How does a binder hold on to a surface that offers plenty of grease and few polar side chains? This site on the septum formation initiator from Streptomyces is made mostly of aliphatic and aromatic residues, spread over a helix and nearby loops. Hydrogen bonds must rely largely on exposed backbone, a few hydroxyls and an indole NH.

The target sequence is: MAGIQIGLIAYTAQQAGTAARSGARAASLQESAQDGCVNAISDWLSVGCSAAEGAEEVTVTATVDIPSIVPGWDFGTAQKTATMPLDH

The starting design, a 92-residue minibinder, is: HHMMRIIATIIQIRIDEIQIVMAKNYLRTLRRRRRRVRRMIRQSSSGRERRRLQRRFRFTLHQLRFVRHFREGLIQLRAENKELLIELLQNN

Predicted starting complex, target first:
Amino acid sequence: MAGIQIGLIAYTAQQAGTAARSGARAASLQESAQDGCVNAISDWLSVGCSAAEGAEEVTVTATVDIPSIVPGWDFGTAQKTATMPLDH
Amino acid sequence: HHMMRIIATIIQIRIDEIQIVMAKNYLRTLRRRRRRVRRMIRQSSSGRERRRLQRRFRFTLHQLRFVRHFREGLIQLRAENKELLIELLQNN
């Protein structure tokens, strides 16, 4: 059980990184950052993405809820950020 | 740096494989527990005991759902890591 929960945390963090990179790429092409994030990772995970657009780059932060299989424990969220240059 | 990326990817594939086997074995354990708790609910004579067993049953279902999804995700991640390894070896 503990080994599986640790694996879930690590997997969720990896998925958050993938979501952030995909969301940033989508936003850099003036597409939906949220769609890019959601489409990039497993659909059973709950992800929220926010994009901050600068003059020459966009930064996307992905926040993914960490699933818990341990009774009474909440492991919070994994959060990752990716930045991409804007494609004009 | 390139050789380190190759070694890290090989290690990650091994970790993914180990986690897939662990998840498979744990799913077997959870399925046996689900069957046992369901039986205990049917045989319970106390309302307090029945409610306690129902909570345990619902949590077992929750664990089954997440561990099943996790195993499926690991299988996909392993496939992606194998593709990455091929790309790294070709660009060396």

All structures here are generated by a model, and every effect on binding is a prediction from scoring them, not a measurement.

At the outset, M22 and Y26 in the binder's first helix cover target M1, G3 and I4. In its second helix, F59, H62, Q63, F66 and V67 follow the target loop from P67 to P71, while H69 meets target W44, and F70 and L77 lie against the target helix. Each variant is made from the best design so far, called the reference, and compared with it.

What happens with H62->T, in the binder's second helix? The variant scores above the starting design and becomes the reference. Binder H62 forms a hydrogen bond to the backbone of target S68, whereas the shorter threonine keeps no lasting contact with the target. That bond is evidently dispensable, although the contacts do not explain why the substitution helps.

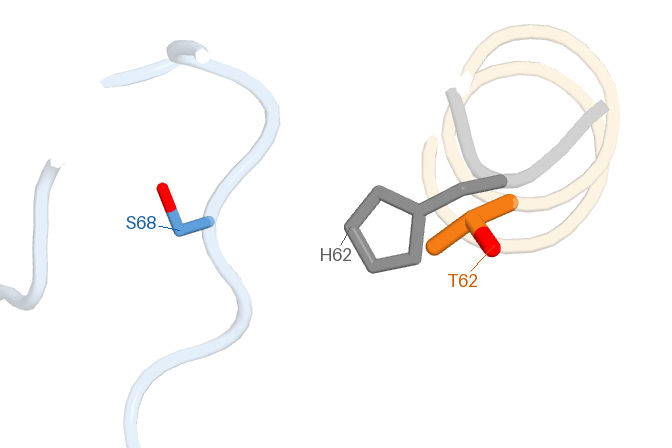
Binder H62->T beside target S68, with the old side chain in gray, the new one in orange and the target in blue. Throughout, dashed lines are the polar contacts of just the one model drawn; the text goes by what most predictions agree on, which may be fewer bonds.

How does the design respond to Y26->F in the first helix together with H69->N in the second? Computed binding goes up, and both substitutions are carried forward. Without its hydroxyl, the ring at binder position 26 stays on target M1 and exchanges target I4 for I69, plausibly a comfortable setting for a plain hydrocarbon. Binder N69 rests against target W44 as the histidine did, while binder F59 loses touch with target V70. Since the substitutions arrive together, neither can claim the gain.

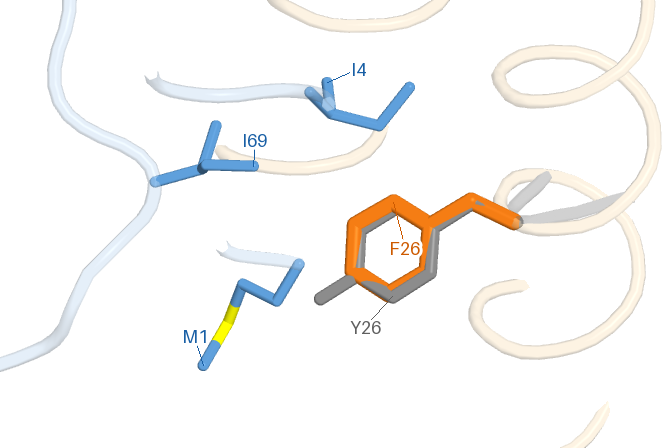
Binder Y26->F among target M1, I4 and I69.

What comes of pairing F66->V with G73->D, both in the second helix? This variant outperforms the reference in silico and takes its place. The smaller binder V66 keeps target P67 and I69, gives up W44 and S68, and reaches L8. Where glycine only grazed target Y11, binder D73 lies against Y11 and W44 and hydrogen-bonds to Y11, S42 and W44. Binder F59 also regains target V70. A carboxylate suits this cluster of hydroxyl and indole donors, but its effect cannot be separated from the valine's.

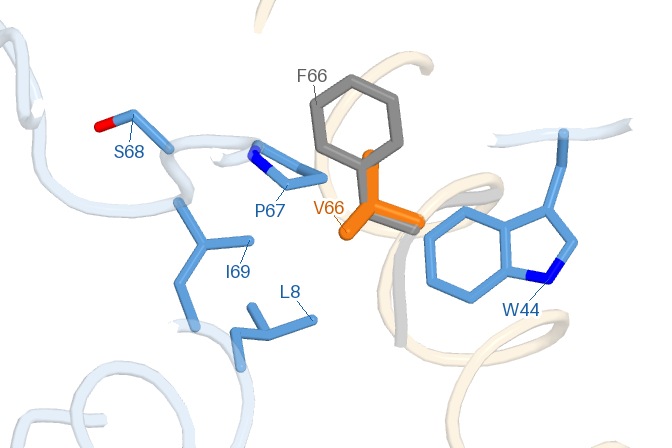
Binder F66->V with target L8, W44, P67, S68 and I69.

And if A23->R in the first helix accompanies F59->L in the second? Computed binding goes down sharply, so the reference stays. Binder R23 leans on target I4, which alanine hardly reached, but L59 holds only target P71 where phenylalanine also covered I69 and V70. Binder Q19 loses its hydrogen bond to the backbone of target G3, and binder M22 comes off G3 and I4. Either thinner coverage of the loop or a displaced first helix could be responsible.

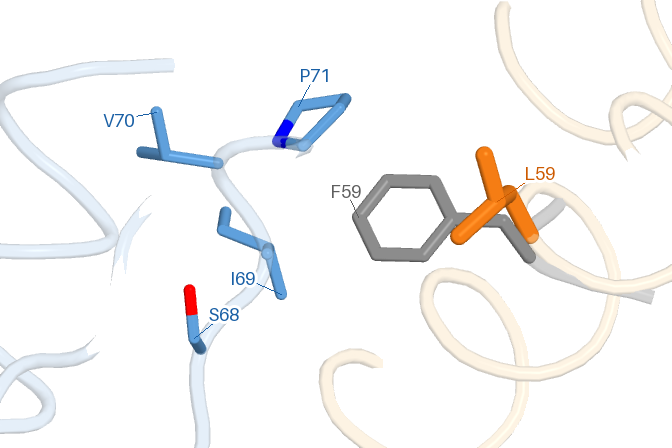
Binder F59->L next to target S68, I69, V70 and P71.

Where do F26->Y in the first helix and L77->K in the second leave the design? It scores about level with the reference, which is retained. Binder Y26 keeps target M1 and I4 but loses I69. Binder L77 has no stable partner in the reference, and the lysine finds a hydrogen bond to target Q14. Both effects may be small, or they may cancel.

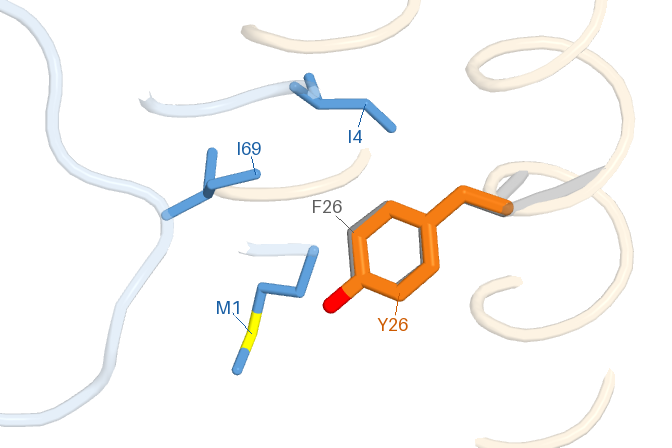
Binder F26->Y near target M1, I4 and I69.

What does F70->V, in the second helix, do on its own? By the model, the variant is far less likely to bind, and it is set aside. Binder F70 spans target I4, G7, L8, Y11 and W44, with the glycine leaving room for a broad ring. With valine, the model cannot place the binder reliably, so there are no new contacts to read. A short, branched side chain probably leaves this hollow unfilled.

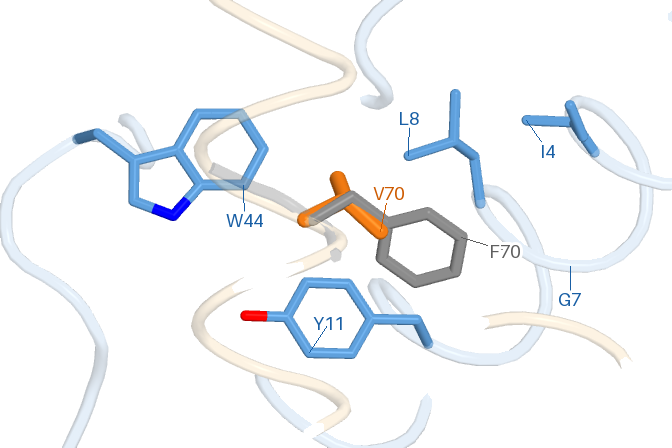
Binder F70->V amid target I4, G7, L8, Y11 and W44.

Does D73->S, a turn farther along that helix, change the prediction? Computed binding hardly moves, and aspartate stays. Binder S73 still sits against target Y11 and W44 and hydrogen-bonds to S42 and W44, though no longer to Y11. This suggests that neither the negative charge nor the bond to the tyrosine is essential.

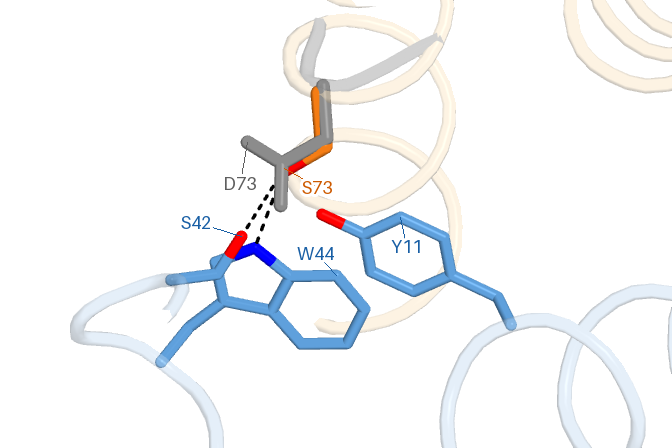
Binder D73->S facing target Y11, S42 and W44.

How do F26->L in the first helix and F70->Y in the second fare together? They roughly match the reference in silico and are not adopted. Binder L26 retains target I4 but lets go of M1 and I69. Binder Y70 preserves all the phenylalanine's contacts and adds a hydrogen bond to the backbone of target G7. The hollow appears to accept either ring, although a gain there could be masking a loss at binder position 26.

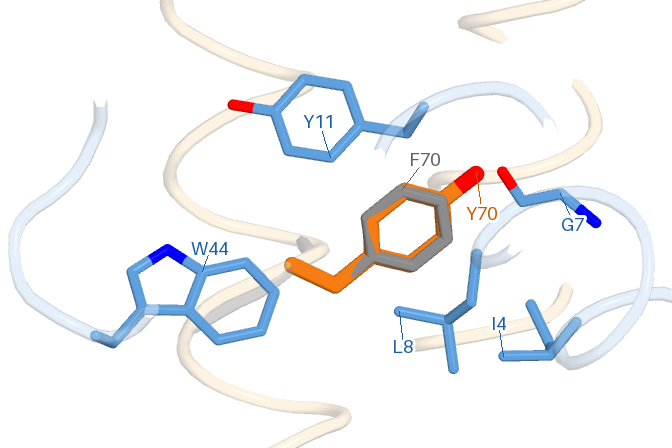
Binder F70->Y with target I4, G7, L8, Y11 and W44.

What follows from F70->A combined with D73->E in the second helix? The variant scores far below the reference and is dropped. No trustworthy arrangement of the complex emerges, so neither new side chain can be assigned contacts. Alanine removes the ring that bridges the target helix and W44, while glutamate lengthens the side chain facing target Y11, S42 and W44. Given the valine result, losing the ring may be enough, but glutamate could contribute.

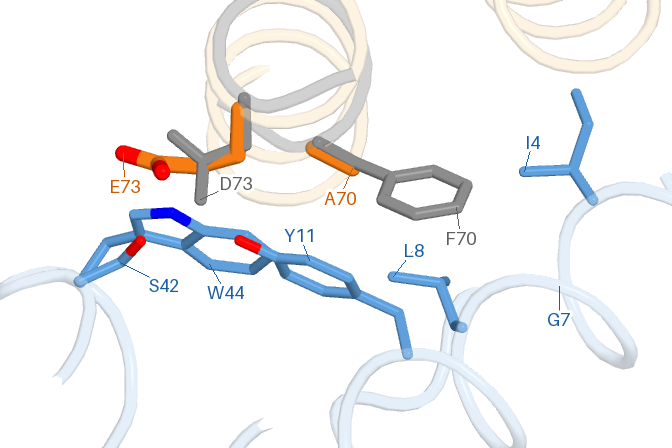
Binder F70->A and D73->E, laid onto the reference's pose, with target I4, G7, L8, Y11, S42 and W44.

What about F26->H in the first helix alongside F70->V in the second? This pair underperforms badly in silico, leaving the reference in place. The binder's position is again uncertain. Histidine brings polarity to a spot where binder F26 touched the nonpolar target M1, I4 and I69. Yet F70->V alone causes a similar collapse, so the result shows only that histidine does not rescue it.

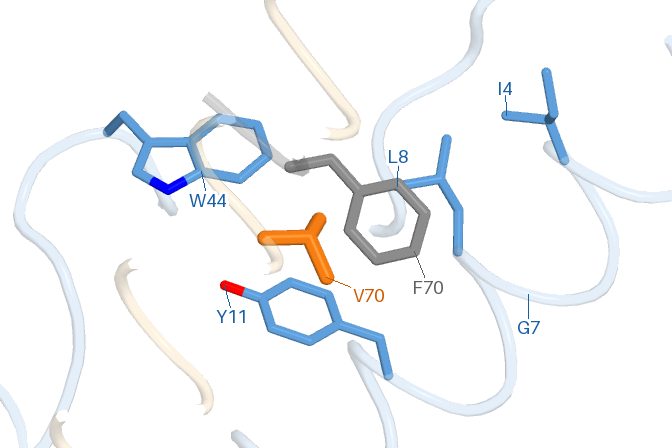
Binder F70->V shown against target I4, G7, L8, Y11 and W44.

How does the second helix take V67->A with D73->E? Computed binding falls steeply, and neither is kept. Binder V67 rests on target I69, a contact that alanine fails to maintain. Binder E73 still hydrogen-bonds to target Y11 and S42 but loses W44 altogether. The variant thus gives up contact in separate parts of the site, and this comparison alone cannot divide the cost.

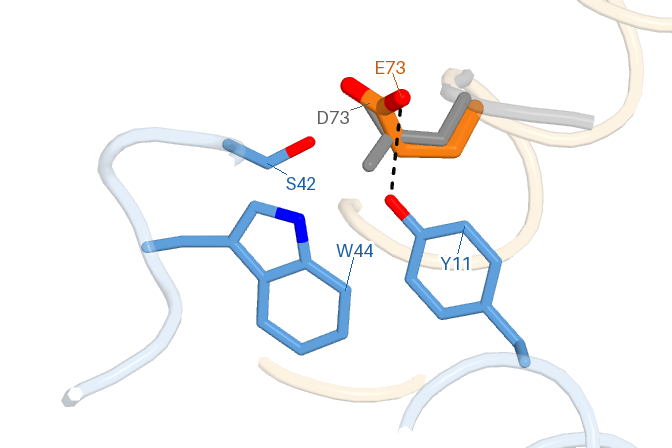
Binder D73->E beside target Y11, S42 and W44.

What is the effect of Q63->M and L77->F, also in the second helix? The model finds this variant less likely to bind, so the reference stands. Binder Q63 both lies against target I69 and hydrogen-bonds to its backbone; methionine keeps the packing but has no amide for the bond. Binder F77, like leucine, finds no persistent partner. The missing backbone bond is a reasonable suspect, though it is not tested alone.

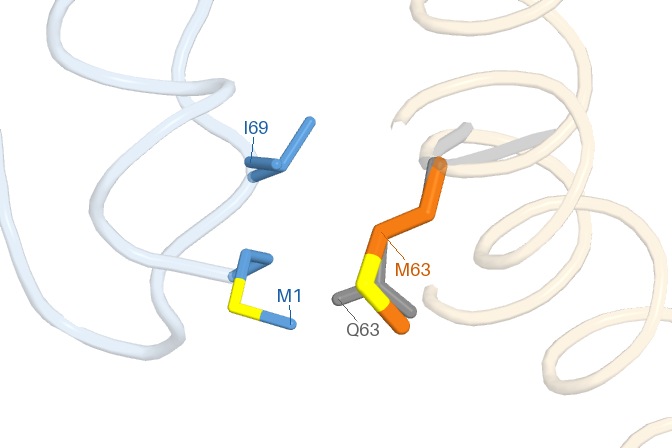
Binder Q63->M near target M1 and I69.

Does N69->V, in the same helix, make a difference? It scores far below the reference and is discarded. Asparagine and valine both touch target W44; elsewhere, binder V66 gains W44 and binder M22 loses target I4. These modest shifts do not readily explain so large a drop. Valine's branching close to the backbone may suit this helical position less well than asparagine or histidine does.

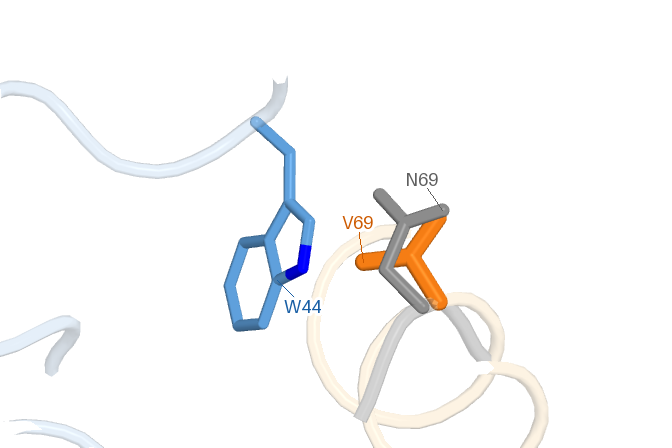
Binder N69->V against target W44.

How does D73->T compare? The variant is about as likely to bind, by the model, and the reference is unchanged. Binder T73 keeps only packing against target Y11 and a hydrogen bond to W44. Aspartate, serine and threonine all make that bond to the indole, which hints that it matters more than the rest of the polar network.

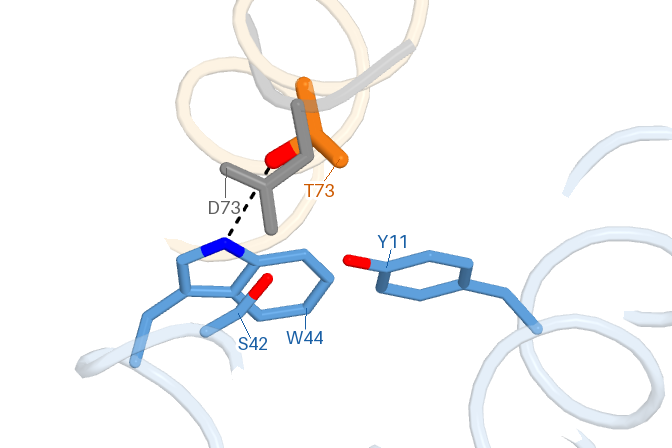
Binder D73->T with target Y11, S42 and W44.

And what does D73->E do by itself? It underperforms the reference in silico and is not taken up. Binder E73 lies against target Y11 and W44 and hydrogen-bonds to Y11 and S42, but the bond to W44 is gone. With charge unchanged, the extra methylene probably carries the carboxylate out of line with the indole. The drop is smaller than with V67->A included, implying that binder V67 makes its own contribution.

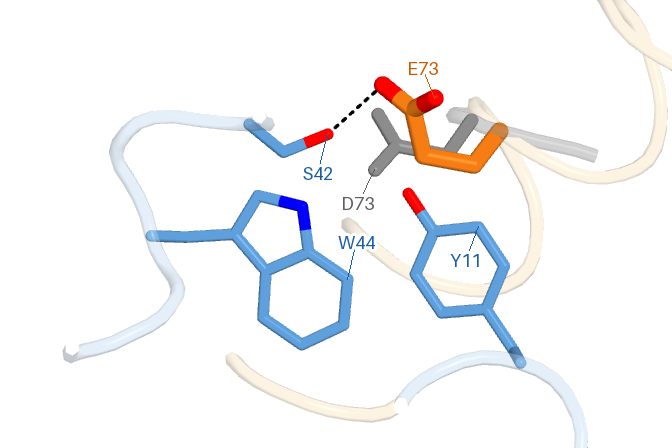
Binder D73->E facing target Y11, S42 and W44.

What do Q19->L and A23->I bring to the first helix? Computed binding stays about the same, and neither is carried forward. Binder L19 trades glutamine's hydrogen bond to the backbone of target G3 for contact with G7. Binder I23 settles against target I4, while binder F26 loses target I69. The added nonpolar contact may simply balance what is given up.

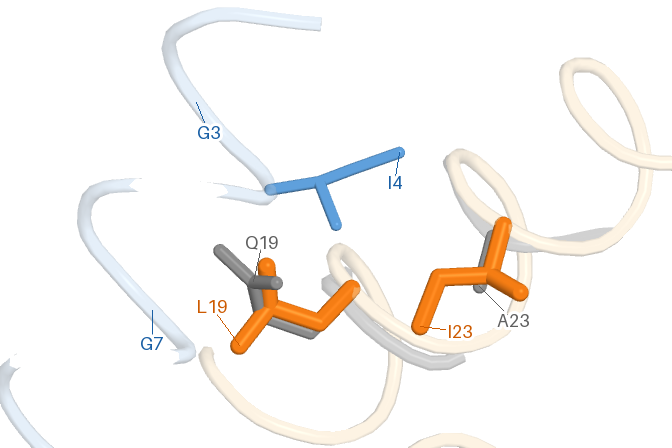
Binder Q19->L and A23->I along target G3, I4 and G7.

The best design overall carries H62->T, Y26->F, H69->N, F66->V and G73->D. It scores far above the start, and its interface is predicted with confidence.

Its sequence is: HHMMRIIATIIQIRIDEIQIVMAKNFLRTLRRRRRRVRRMIRQSSSGRERRRLQRRFRFTLTQLRVVRNFREDLIQLRAENKELLIELLQNN

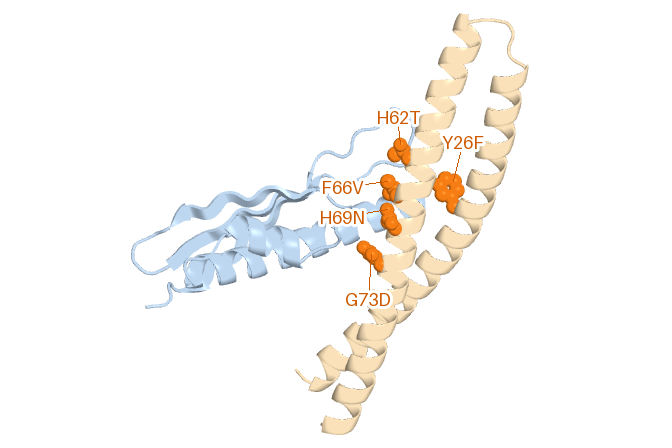
The whole final complex, with the target in pale blue, the binder in pale orange and the side chains that differ from the start as orange spheres.

So what does this target want from a binder? The predictions most clearly favor an aromatic ring at binder position 70, phenylalanine or perhaps tyrosine, lying over target G7 among I4, L8, Y11 and W44. At binder position 73 they favor a short polar side chain that can hydrogen-bond to target W44, with aspartate, serine and threonine about equal. At binder position 69, asparagine is much preferred to valine.

Along the target loop, where the evidence comes from paired substitutions, the favored binder has nonpolar F59, V66 and V67 around target I69, with the amide of binder Q63 bonding to its backbone. Binder Q19, M22 and F26 cover the target's N-terminal end, where positions 19 and 26 appear to allow some variety, and binder positions 62 and 77 seem to need no target contact. The predictions argue against small side chains at binder position 70, glutamate at 73, valine at 69 and alanine at 67, and against the pairs A23->R with F59->L and Q63->M with L77->F.